The target was a YbjN domain-containing protein from Actinomycetota.

Target sequence: MIEEAHALIDAHLFGPINDEPAIQHVEYEAELRRWYVRFGCDGRDAATIYFDLHQRTLRHELYFLPAPEDQARKAELAIWVLQRNHDLYGTRFSMGPEGDIYLTGRLALEHLTVGELDRIIGVLYEVVERWFGAAVKIAYGPRT

Starting antibody Fv, numbered sequentially along each chain: VH: QITLKESGPTLVKPTQTLTLTCTFSGFSDDDVDYIISWIRQPPGKALEWLASIDDDDRKIYNPSLKSRLTVTKDTSKNQVVLTMTNMDPVDTATYYCARMRRSALAYWGQGTLVTVSS VL: DIQMTQSPSSLSTSVGDRVTITCRASQDIWILVAWYQQKPGKAPKLLIYDADILRSGVASRFSGSGSGTDFTFTISSLQPEDVATYFCQQSRRGKFTFGQGTKLEIK

A model of the two together, with the target as the first chain:
Amino acid sequence: MIEEAHALIDAHLFGPINDEPAIQHVEYEAELRRWYVRFGCDGRDAATIYFDLHQRTLRHELYFLPAPEDQARKAELAIWVLQRNHDLYGTRFSMGPEGDIYLTGRLALEHLTVGELDRIIGVLYEVVERWFGAAVKIAYGPRT
Amino acid sequence: QITLKESGPTLVKPTQTLTLTCTFSGFSDDDVDYIISWIRQPPGKALEWLASIDDDDRKIYNPSLKSRLTVTKDTSKNQVVLTMTNMDPVDTATYYCARMRRSALAYWGQGTLVTVSS
Amino acid sequence: DIQMTQSPSSLSTSVGDRVTITCRASQDIWILVAWYQQKPGKAPKLLIYDADILRSGVASRFSGSGSGTDFTFTISSLQPEDVATYFCQQSRRGKFTFGQGTKLEIK
């Protein structure tokens, strides 16, 4: 199962995914069984997806936004991302131990397909492109 | 609050085996997204990575030291244990445990100085 | 093995000055570089990871840049509390390799 998953992920990420115009870099770190997928989006610096291959799951993480210093803004951002989670499929906003915002998720290896990899990358790309600007405005934008 | 603390002997004789324990809190084995690493630093010298262990019990060793190192975990006690055999005076260093987040060592213990001498 | 060559080995400069420290990797490591600050008697503190991402809670005067083999760490305006040794670190292939450090002092 894990060996078959490794081959599927590696072939797809270094093949079709690496050929996509928005994808800037695909990297694999054998010691951690981790792939990195870096993509560019309109209106921000690039983002990098971490794919960690575990015994029974493929786990993904994308760093979305640093926490603001202001507690009121932090609370507003937290509520806003929770409301966005209501409509998300296959990933979710989460808060790390330092308070920063991530997109994370897990996929059982028995359900792993090329189509699921495409869906995960696609939703992460779309969320960043669609929501990053609004999140920045909540966290750091001017107040009137 | 994530914390890590190293414990074990501060003085070891040459040829003996060193055993160090990293006790962590603020996350548990229920937090399945952790990697704990052991790093050492001889006085006035560069840091050297020794070994890592993750929540999936996957172990990674520095190849130059692999024959001397064993890393294990005890999830019931929130501990990671490093064993290093055949200690020599050149192994005198401060030993740290740290938690990796993303691609870097984000949380560090205070370190424990281990002196290897007669 | 991937070696990290850090320069300079020591630096003495004035409060308010711009500080630049470089690391060169012996092989292409893409962006998998972190920068740490270590004060005497203390554990290292992570400042920057993935070459240019500032850790939350770290002062904005710290920054990083680079990709491939050449990486730069910058303090835009040196403060008294920045007296420390600074290390780069690569994490490619899960083998952490550290630079030898740059000791930063205020004259």
């Amino acid at each position: 199962m894990i060996e078959e998953a490794h081959a599927l992920i590696d072939a797809h990420l270094f093949g079709p995914i690496n050929d996509e115009p928005a994808i800037q870099h695909v990297e694999y770190e054998a010691e951690l069984r981790r792939w990195y997928v870096r993509f560019g989006c309109d209106g921000r610096d690039a983002a990098t997806i971490y794919f960690d291959l575990h015994q029974r799951t493929l786990r993904h993480e994308l760093y979305f936004l640093p926490a603001p210093e202001d507690q009121a803004r932090k609370a507003e951002l937290a509520i806003w991302v929770l409301q966005r989670n209501h409509d998300l499929y296959g990933t979710r906003f989460s808060m790390g131990p330092e308070g920063d915002i991530y997109l994370t998720g897990r996929l059982a290896l028995e359900h792993l397909t090329v189509g699921e990899l495409d869906r995960i990358i696609g939703v992460l790309y779309e969320v960043v492109e669609r929501w990053f600007g609004a999140a920045v405005k909540i966290a750091y934008g001017p107040r009137t | 609050q994530i914390t890590l603390k190293e414990s074990g002997p501060t003085l070891v004789k040459p040829t003996q085996t060193l055993t160090l324990t990293c006790t962590f809190s603020g996350f548990s084995d229920d937090d399945v997204d952790y990697i704990i690493s052991w790093i050492r630093q001889p006085p006035g010298k560069a840091l050297e990575w020794l070994a890592s262990i993750d929540d999936d019990d996957r172990k990674i060793y520095n190849p130059s030291l692999k024959s001397r190192l064993t890393v294990t975990k005890d999830t019931s006690k929130n501990q990671v244990v490093l064993t290093m055999t055949n200690m020599d005076p050149v192994d005198t260093a401060t030993y740290y445990c740290a938690r990796m987040r993303r691609s870097a060592l984000a949380y560090w213990g205070q370190g424990t100085l281990v002196t290897v001498s007669s | 093995d991937i070696q990290m060559t850090q320069s300079p080995s020591s630096l003495s400069t004035s409060v308010g000055d711009r500080v630049t420290i470089t690391c060169r990797a012996s092989q292409d490591i893409w962006i998998l570089v972190a920068w740490y600050q270590q004060k005497p008697g203390k554990a290292p503190k992570l400042l920057i990871y993935d070459a240019d991402i500032l850790r939350s809670g770290v002062a904005s005067r710290f920054s990083g840049s680079g990709s491939g083999t050449d990486f730069t760490f910058t303090i835009s305006s040196l403060q008294p509390e920045d007296v420390a040794t600074y290390f780069c670190q690569q994490s490619r292939r899960g083998k952490f390799t550290f630079g030898q450090g740059t000791k930063l002092e205020i004259k």

All structures and binding effects described here were predicted by computation, and none was measured.

## Variant 1: VH 60 and VL 50

VH I60->M in CDR-H2 and VL D50->I in CDR-L2 were together predicted to destabilize the complex severely. VH I60 had rested against target E31, and VL D50 had hydrogen-bonded to target Y50. Isoleucine cannot make that side-chain bond, a plausible cost, but the variant could not be placed reliably and neither mutation was tested alone. The starting design remained the parent sequence.

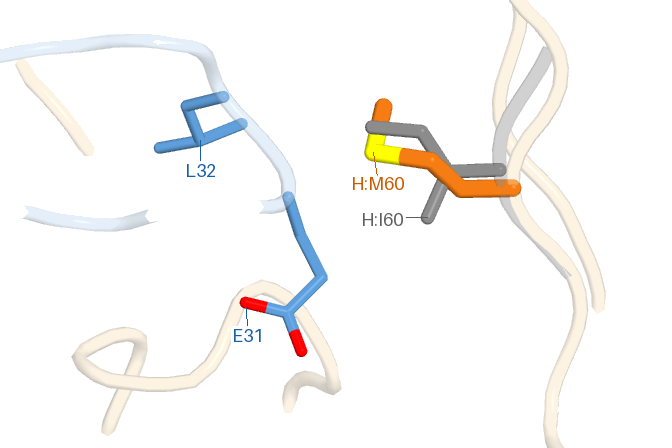
VH I60->M near target E31 and L32, with the old side chain in gray, the new one in orange and target residues in blue. Only one of the repeated predictions is pictured each time, with dashes for its possible hydrogen bonds; the discussion ignores those that don't recur across predictions.

## Variant 2: VL 96

VL F96->Y in CDR-L3 was predicted to strengthen binding. The phenylalanine had made no consistent contact, whereas the tyrosine hydrogen-bonded to target E29 and packed against both E29 and E31. The added hydroxyl probably explained the gain, offering a donor to this acidic stretch while preserving the ring. VH R58 meanwhile lost its bonds to the backbone of target A30 and E31, and its packing against E31. This variant became the parent sequence.

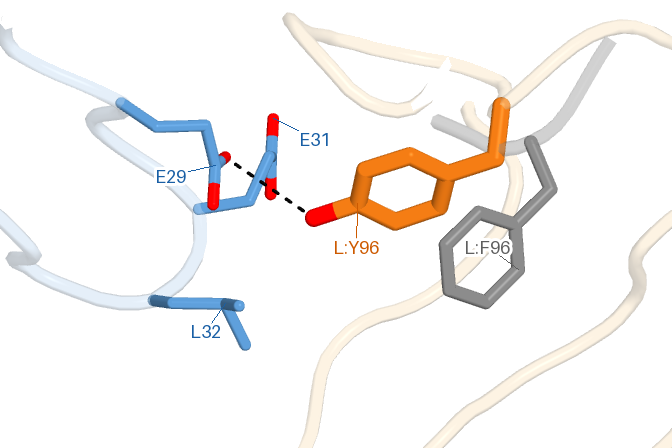
VL F96->Y beside target E29, E31 and L32.

## Variant 3: VH 31 and VL 92

With VH D31->T in CDR-H1 and VL R92->K in CDR-L3, predicted affinity was higher. VL K92 preserved the arginine's packing and salt bridge with target E27 and added a hydrogen bond to the backbone of target Y28. Neither residue at VH 31 engaged the target steadily, although nearby VH D33 picked up a salt bridge to target R106. The benefit could have come from the lysine's fit or indirectly from CDR-H1. Both mutations were carried forward.

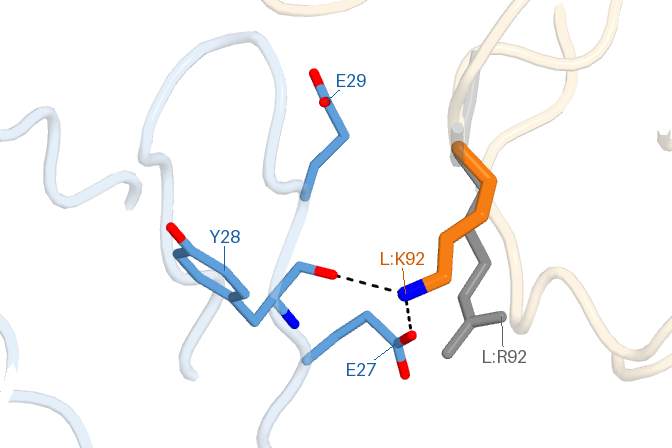
VL R92->K with target E27, Y28 and E29.

## Variant 4: VH 32 and VH 56

Combining VH V32->W in CDR-H1 with VH D56->R in CDR-H2 was expected to reduce affinity greatly. VH D56 had packed against target H54 and hydrogen-bonded to it and to the backbone of Q55. The arginine gave up these contacts and brought a positive charge close to target R59 and R106, making repulsion a likely contributor. VH W32 reached target T104, where valine had had no regular partner, while VL Y96 lost its bond to target E29. Neither mutation was kept.

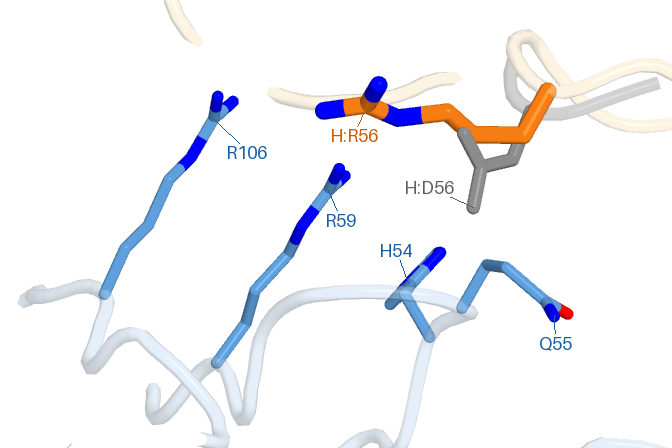
VH D56->R among target H54, Q55, R59 and R106.

## Variant 5: VH 32 and VL 30

For VH V32->D with VL W30->K in CDR-L1, predicted binding was sharply reduced. VL W30 had lain across target H25, E27, Y36 and R38, a strand surface well suited to a broad, flat ring. A slender lysine would presumably cover less of it, and the new charge at VH 32 might also have disturbed CDR-H1. No dependable pose emerged to check either idea, and the parent sequence stood.

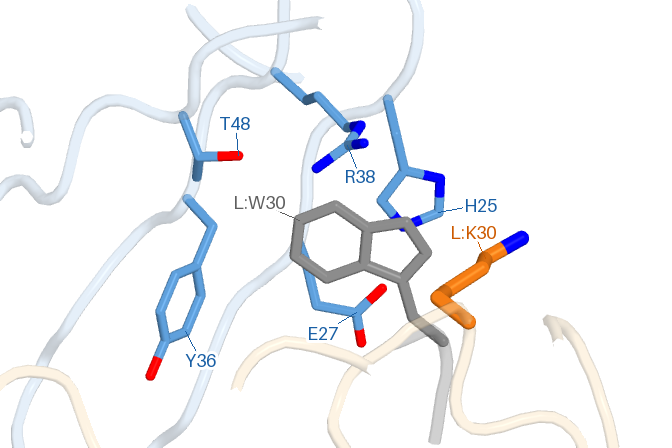
VL W30->K, laid onto the parent's pose, with target H25, E27, Y36 and R38.

## Variant 6: VL 56 and VL 96

VL S56->F in CDR-L2, paired with VL Y96->I, was predicted to weaken binding drastically. Each mutation removed a hydroxyl that had been in use: VL S56 had bonded to target D100, and VL Y96 to target E29. Nonpolar side chains seemed poor partners for those carboxylates, though the variant's placement was too uncertain to show its contacts. The pair was dropped.

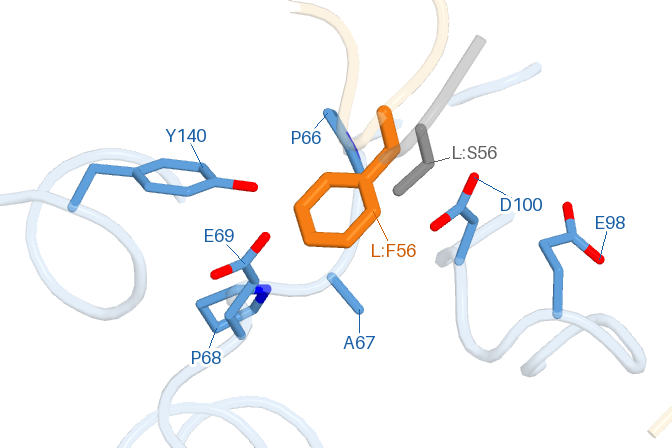
VL S56->F near target P66, A67, E98 and D100.

## Variant 7: VH 101 and VL 50

After VH R101->W in CDR-H3 and VL D50->E, predicted affinity was lower. VH W101 still hydrogen-bonded to target Y102 but could not replace the arginine's salt bridge with target E61. VL E50 maintained the bond to target Y50. The missing charge pair was the visible difference, but the bulk of the indole or the extra length of the glutamate could also have been responsible. The parent sequence was retained.

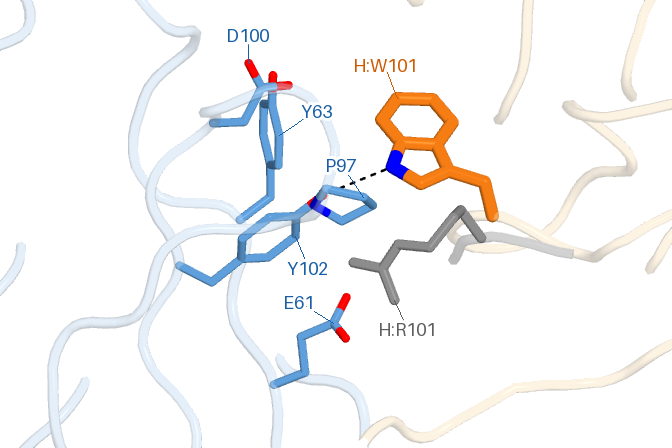
VH R101->W with target E61, Y63, P97, D100 and Y102.

## Variant 8: VH 102 and VL 94

VH R102->M in CDR-H3 and VL G94->A in CDR-L3 were jointly predicted to stabilize the complex. The methionine gave up a salt bridge to target E61, but kept the main-chain bond to target R34 and the packing against Y50 and E61, and now also touched target Y102. VL A94 packed against target E31 and L32, and its backbone bonded to target E29 where the glycine's had bonded to E31.

Elsewhere, salt bridges formed from VH D56 to target R59 and from VL R93 to target E31, while the hydrogen bonds from VH R101 to target Y102 and from VL Y96 to target E29 disappeared. Fuller packing at either mutated site may have outweighed the losses. Both mutations entered the parent sequence.

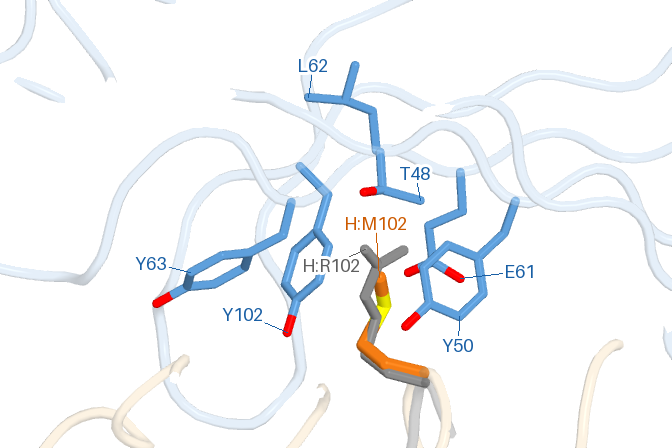
VH R102->M with target Y50, E61, Y63 and Y102.

## Variant 9: VH 29

VH D29->L in CDR-H1 left predicted binding essentially unchanged. Neither side chain made lasting contact with the target, which probably explained why exchanging a charge for a hydrocarbon mattered so little. Farther away, VH R101 gained packing against target Y102 and VH D56 lost packing against target Q55. The mutation was not adopted.

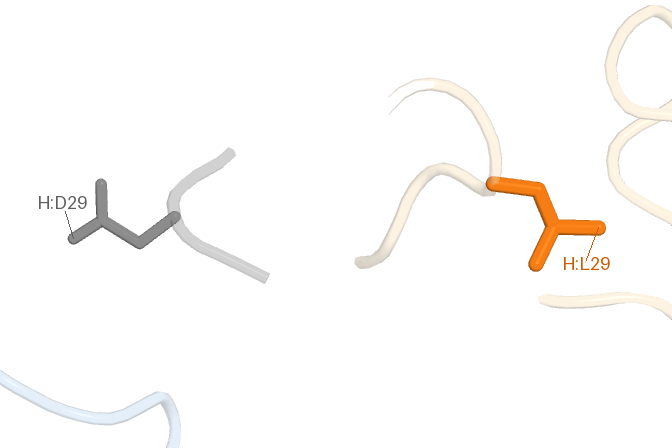
VH D29->L, with the parent laid onto the new pose and no target residue close enough to draw.

## Variant 10: VH 56 and VL 32

VH D56->Y together with VL L32->Y in CDR-L1 was predicted to destabilize the complex markedly. In the parent, VH D56 had engaged target H54, Q55 and R59, and VL L32 had leaned on target Y36. Tyrosine removed the charge that paired with target R59 and added bulk at both sites. Lost attraction or crowding remained conjecture, since no trustworthy pose was obtained. Both mutations were discarded.

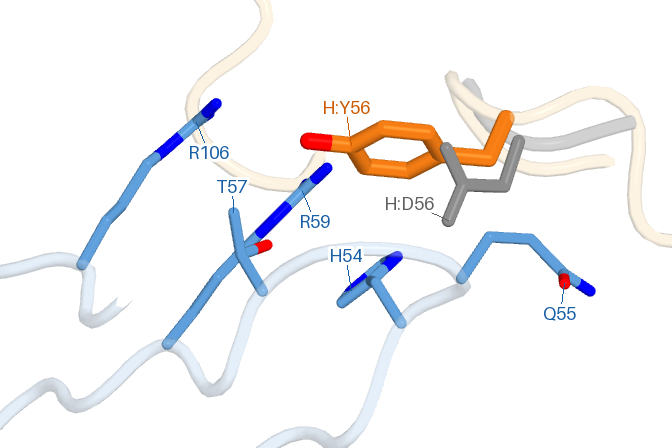
VH D56->Y, laid onto the parent's pose, with target H54, Q55, R59 and R106.

## Variant 11: VH 100 and VH 101

The adjacent CDR-H3 mutations VH M100->R and VH R101->H were expected to leave affinity about the same. VH M100 had only grazed target L32 and R34, and its replacement put a positive charge near R34. VH H101 exchanged the salt bridge to target E61 for packing and a hydrogen bond with target Y102. Gains and losses may have cancelled, and that salt bridge appeared dispensable in this setting. The parent sequence stayed as it was.

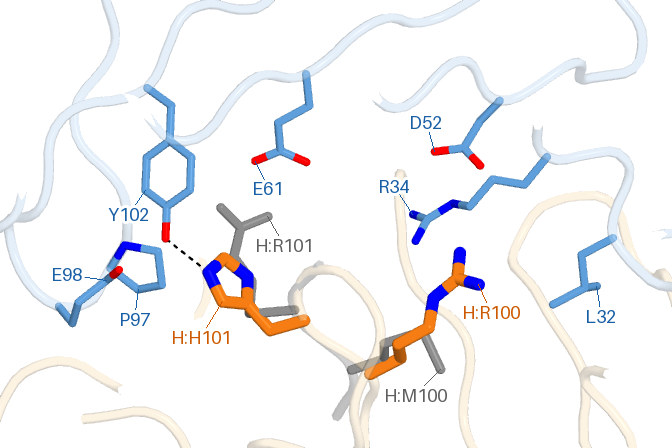
VH M100->R and VH R101->H with target L32, R34, E61 and Y102.

## Variant 12: VH 102 and VL 30

With VH M102->L and VL W30->N, predicted affinity was much lower. VL N30 touched and hydrogen-bonded to target H25 but lacked the tryptophan's contacts with target E27, Y36 and R38. VH L102 still met target Y50 and E61, traded target Y102 for Y63, and lost its main-chain bond to target R34, which bonded to VH S103 instead. Losing the indole seemed the likelier cause, given variant 5, although the CDR-H3 changes could have contributed. Neither mutation was carried forward.

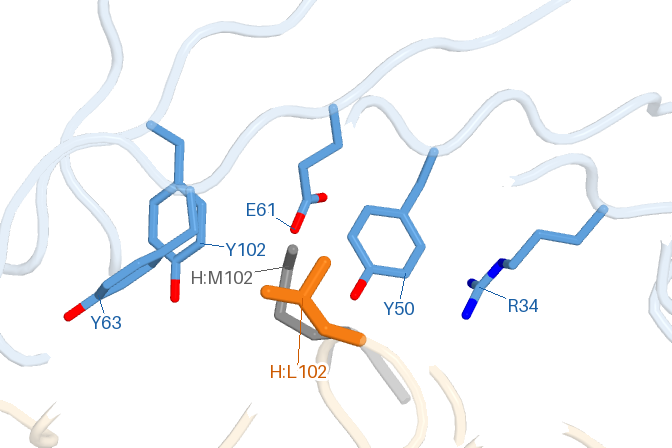
VH M102->L among target R34, Y50, E61, Y63 and Y102.

## Variant 13: VH 58 and VL 56

VH R58->Y in CDR-H2 and VL S56->N made no appreciable difference to predicted binding. VH Y58 packed against target R33, removing a close approach of like charges, and bonded to the backbone of target E31 instead of L32. VL N56 kept the bond to target D100 and also reached P66 and the backbone of A67. These apparent gains were perhaps offset by VH D56 losing its bond to target H54 and its packing against Q55. The parent sequence was kept.

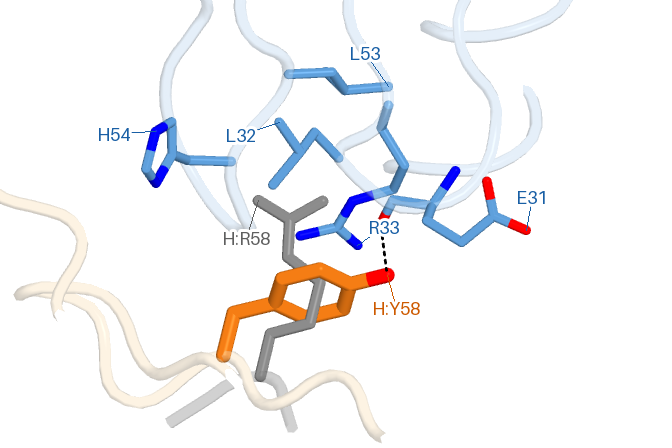
VH R58->Y near target E31, L32, R33, L53 and H54.

## Variant 14: VH 55 and VH 56

For VH D55->A and VH D56->E in CDR-H2, predicted affinity was comparable to the parent's. Both salt bridges from these positions to target R59 vanished, and VH A55 found no steady partner, but VH E56 preserved the packing and hydrogen bonds with target H54 and Q55. This suggested that those contacts mattered more than the charge pairs. The mutations were not taken up.

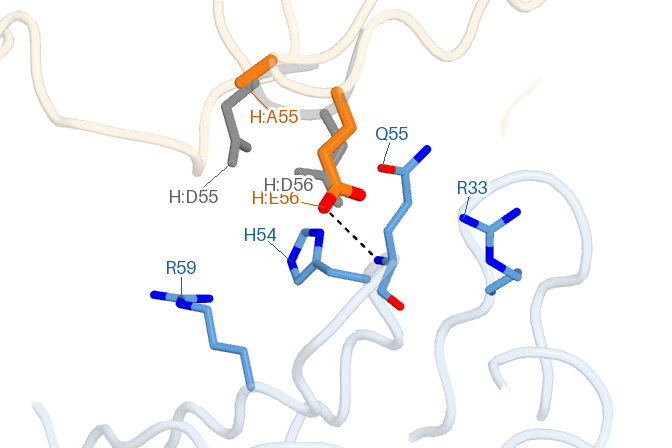
VH D55->A and VH D56->E with target R33, H54, Q55 and R59.

## The resulting design

Variant 8 was the best overall, with a confidently modelled interface and much higher predicted affinity than the start. It carried VH D31->T and R102->M, and VL R92->K, G94->A and F96->Y.

Final sequence: VH: QITLKESGPTLVKPTQTLTLTCTFSGFSDDTVDYIISWIRQPPGKALEWLASIDDDDRKIYNPSLKSRLTVTKDTSKNQVVLTMTNMDPVDTATYYCARMRMSALAYWGQGTLVTVSS VL: DIQMTQSPSSLSTSVGDRVTITCRASQDIWILVAWYQQKPGKAPKLLIYDADILRSGVASRFSGSGSGTDFTFTISSLQPEDVATYFCQQSKRAKYTFGQGTKLEIK

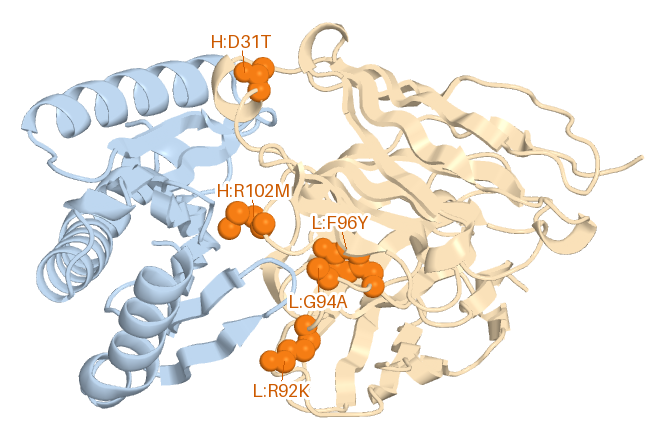
The whole final complex, with the target in pale blue, the binder in pale orange and side chains that differ from the start as orange spheres.

## What the predictions favored

Along the target's acidic E27, E29 and E31, the predictions favored a basic CDR-L3, with VL K92, R93 and K95 forming salt bridges and a small alanine packing at VL 94. Tyrosine at VL 96 was the only improvement isolated by a single mutation, although its hydrogen bond did not persist in the final design.

On the target's strands, they favored a broad aromatic at VL 30 over target H25, E27, Y36 and R38, and a flexible methionine at VH 102 against target Y50, E61 and Y102. The preferred polar contacts were an acid at VH 56 beside target H54 and Q55, aspartate at VL 50 for target Y50, and serine or asparagine at VL 56 for target D100. VH 29, 55, 58 and 100 tolerated the replacements tried, as did VH 101 with histidine.

The changes to avoid, all inferred from paired mutations, were removing the ring at VL 30, placing a positive or bulky residue at VH 56 near target R59 and R106, and putting nonpolar side chains at VL 50, 56 or 96.